Shaping a nanobody against a bacterial SH3 domain protein

The target is a bacterial SH3 domain-containing protein, and the sequence here may be just one domain of it.

Target sequence: MKFIAIRQHRSEFPNPITFQKGTYLNIGEKYLGENNWDHWFFCTVEGQSGGWVPEQIIDRVDENSGYALENYTAKELEVNAGDELKVDQSLNGWMWCTRIQDGESGWVPENLLVQKLK

Starting nanobody: QVQLVESGGGLVQAGGSLRLSCAASGFTSGIDVMAWFRRAPGKEREFVAAINWDDGATFYTDSVKGRFTISRDHAKNTVSLQMNSLRPEDTAVYYCAAIVEERRSPRGRVYTYWGQGTRVTVSA

A model of the two together, with the target as the first chain:
Amino acid sequence: MKFIAIRQHRSEFPNPITFQKGTYLNIGEKYLGENNWDHWFFCTVEGQSGGWVPEQIIDRVDENSGYALENYTAKELEVNAGDELKVDQSLNGWMWCTRIQDGESGWVPENLLVQKLK
Amino acid sequence: QVQLVESGGGLVQAGGSLRLSCAASGFTSGIDVMAWFRRAPGKEREFVAAINWDDGATFYTDSVKGRFTISRDHAKNTVSLQMNSLRPEDTAVYYCAAIVEERRSPRGRVYTYWGQGTRVTVSA
Repeated sequence: MKFIAIRQHRSEFPNPITFQKGTYLNIGEKYLGENNWDHWFFCTVEGQSGGWVPEQIIDRVDENSGYALENYTAKELEVNAGDELKVDQSLNGWMWCTRIQDGESGWVPENLLVQKLK
Repeated sequence: QVQLVESGGGLVQAGGSLRLSCAASGFTSGIDVMAWFRRAPGKEREFVAAINWDDGATFYTDSVKGRFTISRDHAKNTVSLQMNSLRPEDTAVYYCAAIVEERRSPRGRVYTYWGQGTRVTVSA
């Protein structure tokens, strides 16, 4: 599906946590938000500074440990307003996008995207 | 206590004009984008127009380009949609939306707040 970004998006995490299915996760604090189904935990993996991981992809073993259920990266795609994007999937209010101009991919907040109707 | 209050909807003949207005109040974080969406009978809600709050950049769905103009008033936190050359297919409930990025959240979470909608009916 083809979308247009209606506002710029800049990443706040220059070193996004990235791991493969089965990776051991150190599970830290839960993000305390107002939307209970949109849960995130701050996790670390060996060799990385850590990041927020969706609860849906964590196979929790105990309070502070678990394993990744899927490949995951928190990489965000930085976009300018007006950029045209292909959207492949969505998760917890974010869309995995590929910029048509250069083929670069990453997460973009879905609320910044509108579908281009033809 | 976030509120978006739309006004200006009504019945108009094809070729006519209407101006919608939406007043925003109760936002503690700054608004990043104001937008209009619409839902026609039996259809999904669709994007109509957006304006970036700071720099005024605008975006329109193709079917309204050249006929609709979105504008903003910073002092009143108001967005307007001037609708000219109206067509029967423009008939819908029009919703105002405010897009707000929560700064300093773990993910820079982006929220959309919705008004209750204002009905626009365009007769042939």

The site on the target spans strands, loops and a little helix. It mixes greasy residues such as Ile6, aromatics such as Tyr31 and Trp94, and polar or charged ones such as Asn111, Arg7 and Asp38. Numbering runs sequentially along each chain, and residues belong to the nanobody unless marked as the target's. All structures and outcomes here are computed predictions, untested by experiment.

Does swapping Arg109 to Lys, in the CDR3 loop, reduce binding? No, predicted binding holds. Lysine keeps the salt bridge to target Asp38 but gives up arginine's contact with target Tyr31, apparently at little cost. The starting nanobody remains the running best.

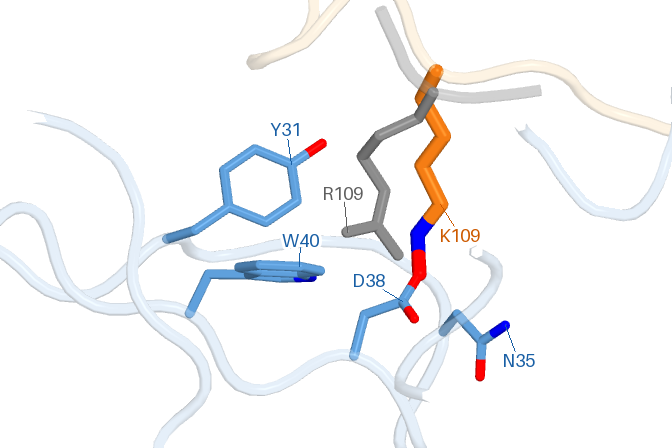
Arg109 to Lys, with the old side chain gray, the new one orange, and target residues including Tyr31 and Asp38 blue. The close-ups each come from a single predicted structure, whose polar contacts are dashed; the text counts only contacts that most of the models share.

Is Asn52 to Leu, in CDR2, a case of stronger binding, weaker binding or no change? Much weaker, by prediction. Asparagine hydrogen-bonds to the backbone of target Ile6, which leucine's side chain cannot do, and the variant has no reliable placement. The bond may matter in this particular background.

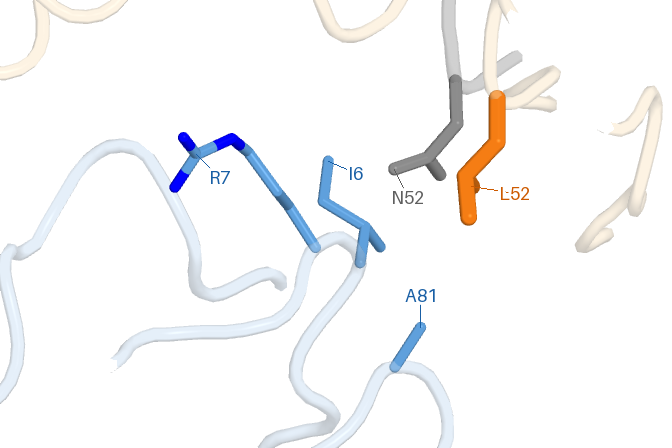
Asn52 to Leu beside target Ile6, Arg7 and Ala81.

What do Ile99 to Tyr and Arg109 to Glu do to target engagement? They are predicted to weaken it greatly. Ile99 rests against target Asn111, and Arg109 pairs with target Asp38. A bulky ring or an acid might fit those spots poorly, but the modelled complex is too uncertain to blame either swap.

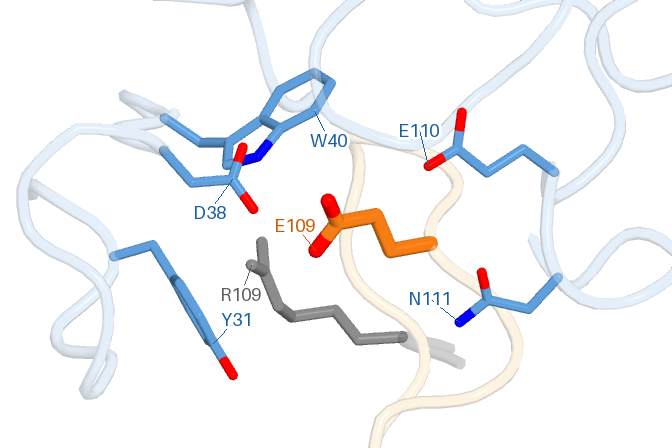
Arg109 to Glu, overlaid on the earlier pose, near target Tyr31, Asp38 and Trp40.

Would a design with Arg109 to Gly and Tyr111 to Lys outcompete the running best? Plausibly not; the predictions are evenly matched. Glycine loses the contacts with target Tyr31 and Asp38, while position 111 trades a faint touch on target Asn111 for a salt bridge to target Glu34. Either one bridge offsets the other or Arg109 contributes little. Neither swap is kept.

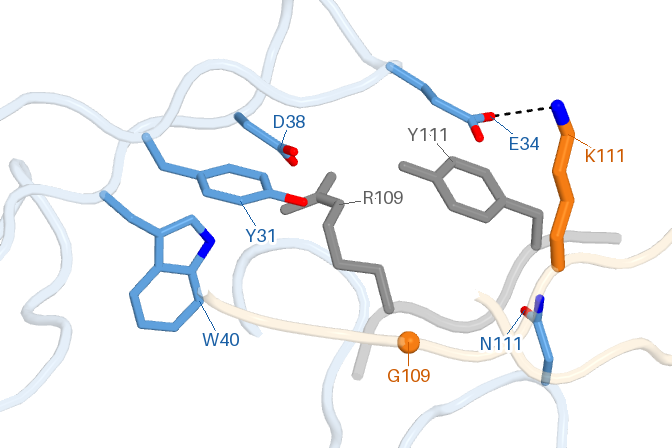
Arg109 to Gly and Tyr111 to Lys among target Tyr31, Glu34, Asp38 and Asn111.

Would combining Asn52 to Ser, Phe59 to Tyr, Ser105 to Asp and Arg109 to Tyr improve our hit? No, it is a large predicted setback, with no dependable binding geometry. Phe59 ordinarily lies against target Ile4, Ile6, Ala81 and Gly82, a nonpolar patch where a hydroxyl may be unwelcome. But the hydrogen-bonding Asn52 and salt-bridging Arg109 are replaced too, so the cause stays open.

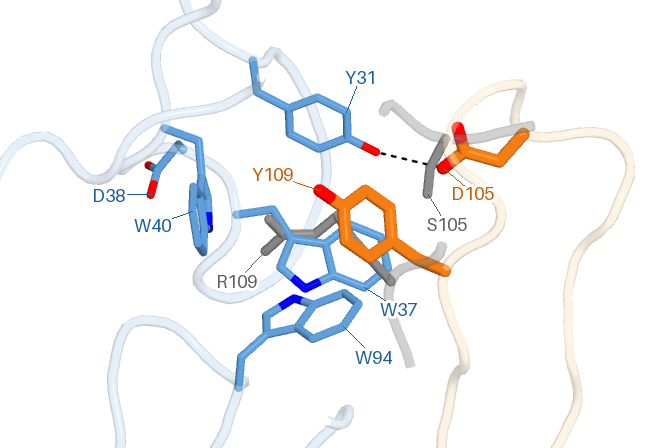
Arg109 to Tyr and Ser105 to Asp near target Tyr31, Trp37, Asp38 and Trp40.

With Ala57 to Arg and Tyr111 to Ala, is binding tightened or loosened? Tightened, going by the prediction. Ala57 in CDR2 has no lasting contact, whereas the longer arginine reaches the backbone of target Ala81 with a hydrogen bond. Position 111 still only grazes target Asn111, and framework Asp62 gains contact with target Leu117. The new bond is a plausible contributor, though the swaps are not tested apart. Both enter the running best.

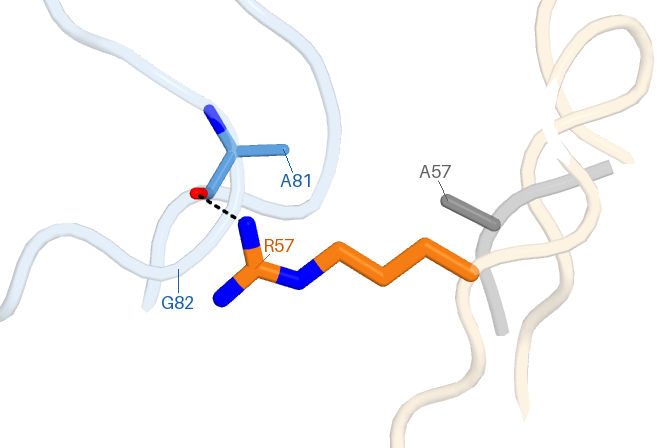
Ala57 to Arg beside target Ala81 and Gly82.

Do Phe59 to Asn, Glu101 to Trp and Pro106 to Leu reduce binding? Yes, predicted binding falls sharply, and the nanobody finds no convincing position. The swaps remove the ring covering target Ile4 and Ile6, an acid now paired with target Arg7, and a proline nestled against target Tyr31 and Trp52. Any of these losses could be responsible.

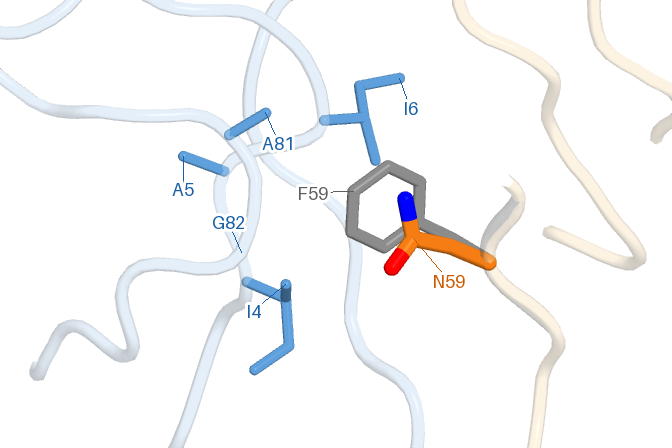
Phe59 to Asn, overlaid on the earlier pose, with target Ile4, Ile6, Ala81 and Gly82.

Do Ile99 to Leu, Arg104 to Asp, Gly108 to Lys and Arg109 to Ser make a stronger binder, a weaker one or no difference? A stronger one, as modelled. Leucine settles against target Ile6 and Leu112, which isoleucine only skims, and Lys108 adds a contact with the oppositely charged target Glu12. Asp104 has no steady partner, and Ser109 gives up the bridge to target Asp38. Better nonpolar fit and charge matching may share the credit. All four CDR3 swaps carry forward.

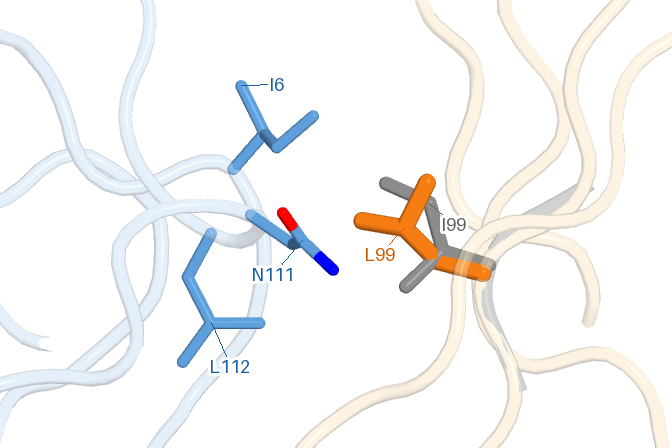
Ile99 to Leu among target Ile6, Asn111 and Leu112.

What follows for engagement from Arg57 to Leu and Ser109 to Asp? Probably no change, according to the prediction. Leucine loses the hydrogen bond to target Ala81. Aspartate, replacing a loosely engaged serine, hydrogen-bonds to target Trp37 and lies against target Trp94. Loss and gain may cancel, and the running best stands.

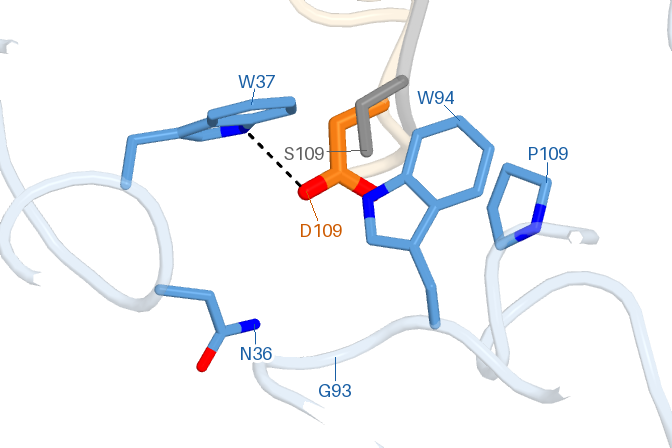
Ser109 to Asp near target Trp37, Trp94 and Pro109.

Would a design with Asn52 to Trp, Lys108 to Trp and Thr112 to His outcompete the running best? No, it is expected to lose badly. The original residues supply hydrogen bonds to target Ile6 and Asn111 and the contact with target Glu12. Three larger rings may crowd the interface, but without a trustworthy structure that is a guess.

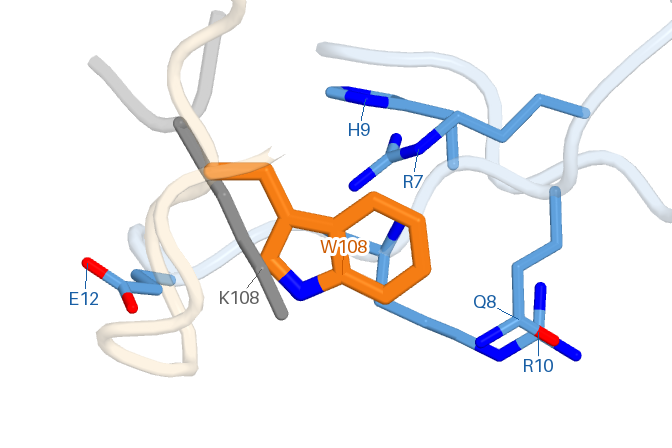
Lys108 to Trp, overlaid on the earlier pose, near target Arg7, Arg10 and Glu12.

Would Ser105 to Gly improve our hit? Yes, it is a predicted improvement. Serine only brushes target Tyr31, while glycine hydrogen-bonds to it through the backbone. Elsewhere Arg103 gains a salt bridge to target Glu12, though Arg107 loses some contact with target Ala74 and Glu76. Glycine allows backbone angles that other residues resist, which probably lets CDR3 settle more comfortably. The swap is kept.

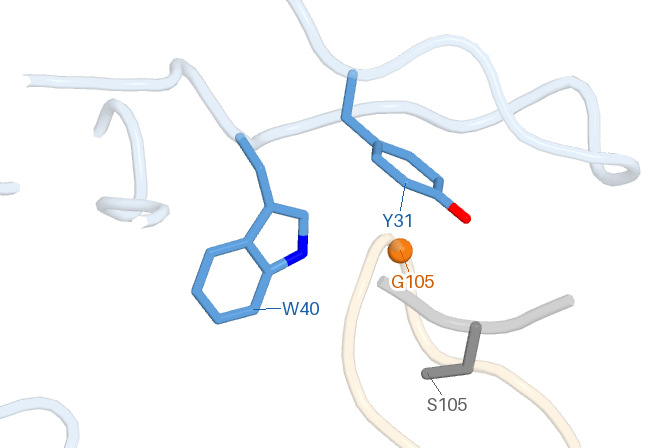
Ser105 to Gly, with the old binder overlaid on the new pose, beside target Tyr31 and Trp40.

With Asp54 to Gly, Gly56 to Asp and Ala111 to Lys, is binding tightened or loosened? Loosened, as computed. Positions 54 and 56 have no stable target contact before or after, and 111 stays at the fringe of target Asn111. Glu101 replaces Val110 in leaning on target Arg7, but the contacts do not really explain the decline.

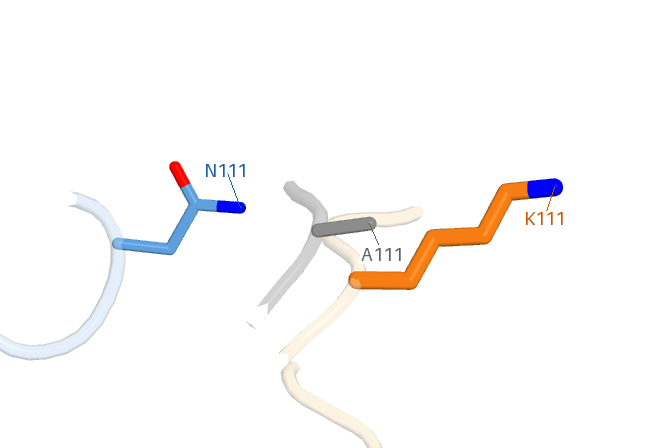
Ala111 to Lys beside target Asn111.

Do Asn52 to Leu, Glu102 to Asp and Ala111 to Lys reduce binding? No, they increase predicted binding, and all three join the running best. Leu52 loses the hydrogen bond to target Ile6 and only skims the surface, Asp102 has no steady contact, and Lys111 remains marginal. The backbone bond to target Tyr31 moves from Gly105 to Asp104. None of this clearly explains the gain. The same leucine is very damaging alone in the starting nanobody, so its effect seems to depend on the surrounding sequence.

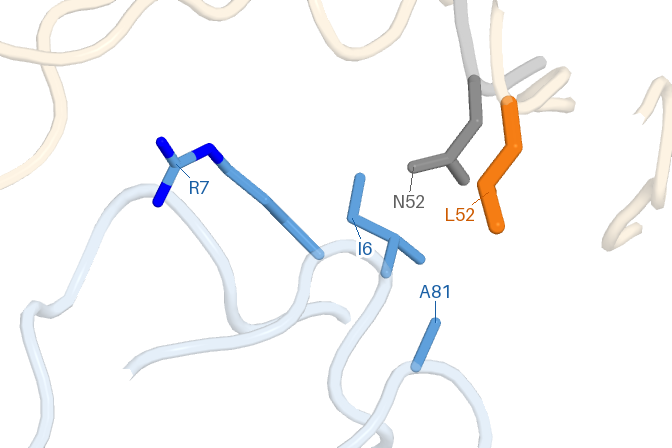
Asn52 to Leu with target Ile6, Arg7 and Ala81.

Where does Asp32 to Tyr, in CDR1, belong: stronger, weaker or unchanged? Far weaker, by prediction. Aspartate sits against target Arg7 and forms a salt bridge with it. Tyrosine is bulky and uncharged, and the variant cannot be placed with confidence, suggesting that the charge pair is an anchor.

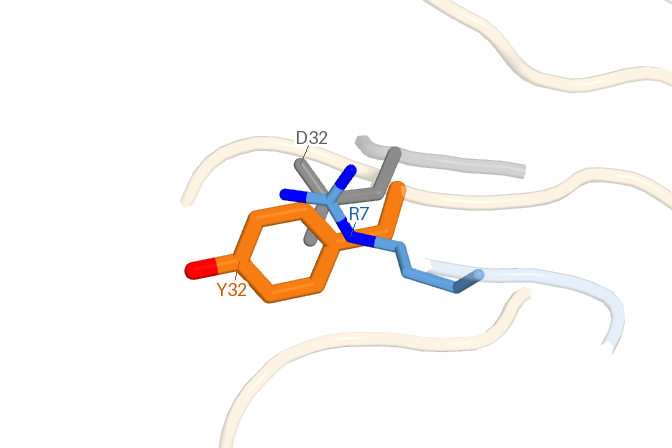
Asp32 to Tyr beside target Arg7.

How does Thr112 to Glu affect engagement? It is predicted to weaken it. Threonine hydrogen-bonds to target Asn111, while the longer glutamate touches that residue without making the bond. A short hydroxyl side chain seems better suited here.

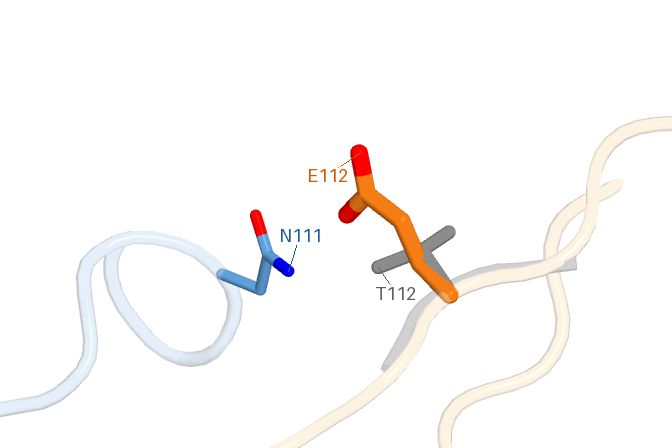
Thr112 to Glu beside target Asn111.

Would a design with Asp32 to Gly and Thr112 to Gln outcompete the running best? No, it is predicted to lose by a wide margin. Glycine abandons target Arg7, and glutamine, like glutamate, meets target Asn111 without a hydrogen bond. Since glycine adds no bulk, the missing salt bridge is a plausible common cause of both declines involving position 32, though Gln112 may contribute here.

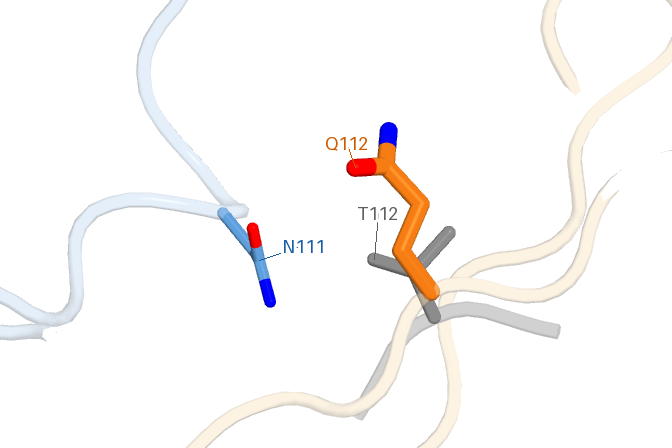
Thr112 to Gln beside target Asn111.

Would Val33 to Gln and Pro106 to Trp improve our hit? No, the prediction is a major setback, with no well-defined complex. Val33 fits against target Ile6 and Arg7, and Pro106 sits among target Tyr31, Trp37 and Trp52. Both spots may need compact nonpolar residues, but the two effects cannot be separated.

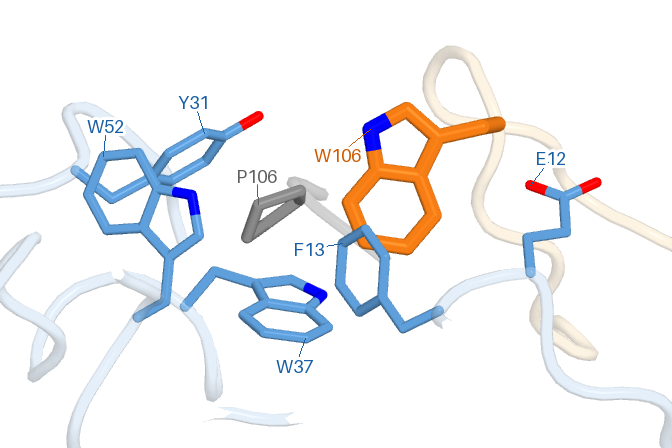
Pro106 to Trp, overlaid on the earlier pose, among target Tyr31, Trp37 and Trp52.

The best design overall carries Asn52 to Leu, Ala57 to Arg, Ile99 to Leu, Glu102 to Asp, Arg104 to Asp, Ser105 to Gly, Gly108 to Lys, Arg109 to Ser and Tyr111 to Lys. It is predicted to bind far better than the start, with a confidently modelled interface.

Final sequence: QVQLVESGGGLVQAGGSLRLSCAASGFTSGIDVMAWFRRAPGKEREFVAAILWDDGRTFYTDSVKGRFTISRDHAKNTVSLQMNSLRPEDTAVYYCAALVEDRDGPRKSVKTYWGQGTRVTVSA

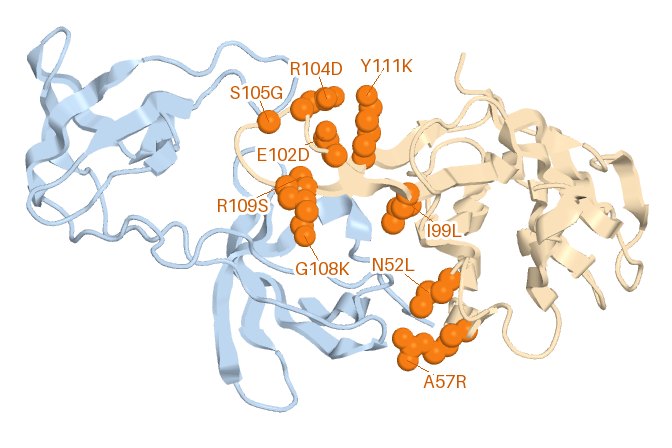
The final complex, with the target pale blue, the nanobody pale orange and side chains that differ from the start as orange spheres.

In CDR1 and CDR2, the predictions favor an aspartate at 32 facing target Arg7 and nonpolar cover for target Ile6 from Val33 and Phe59, joined by Leu99 of CDR3. Arg57 adds a hydrogen bond to the backbone of target Ala81, and framework Phe47, Thr61 and Asp62 meet the target's C-terminal tail.

Along CDR3, they favor a flexible glycine at 105, a compact proline at 106 among the target's aromatics, and a threonine at 112 bonded to target Asn111. Positive side chains at 103 and 108 complement target Glu12. Arg107 lies among the target's tryptophans and pairs with target Glu76, while Val110 makes a backbone bond to target Asn111. Both look central, though neither is ever swapped.

The predictions argue against removing the acid at 32 or putting a longer side chain at 112. Less certainly, because those swaps come in groups, they discourage polarity at 33 and 59 and bulk at 106. Position 109 accepts several kinds of residue, while a swap at 52 is best judged in the sequence that will carry it.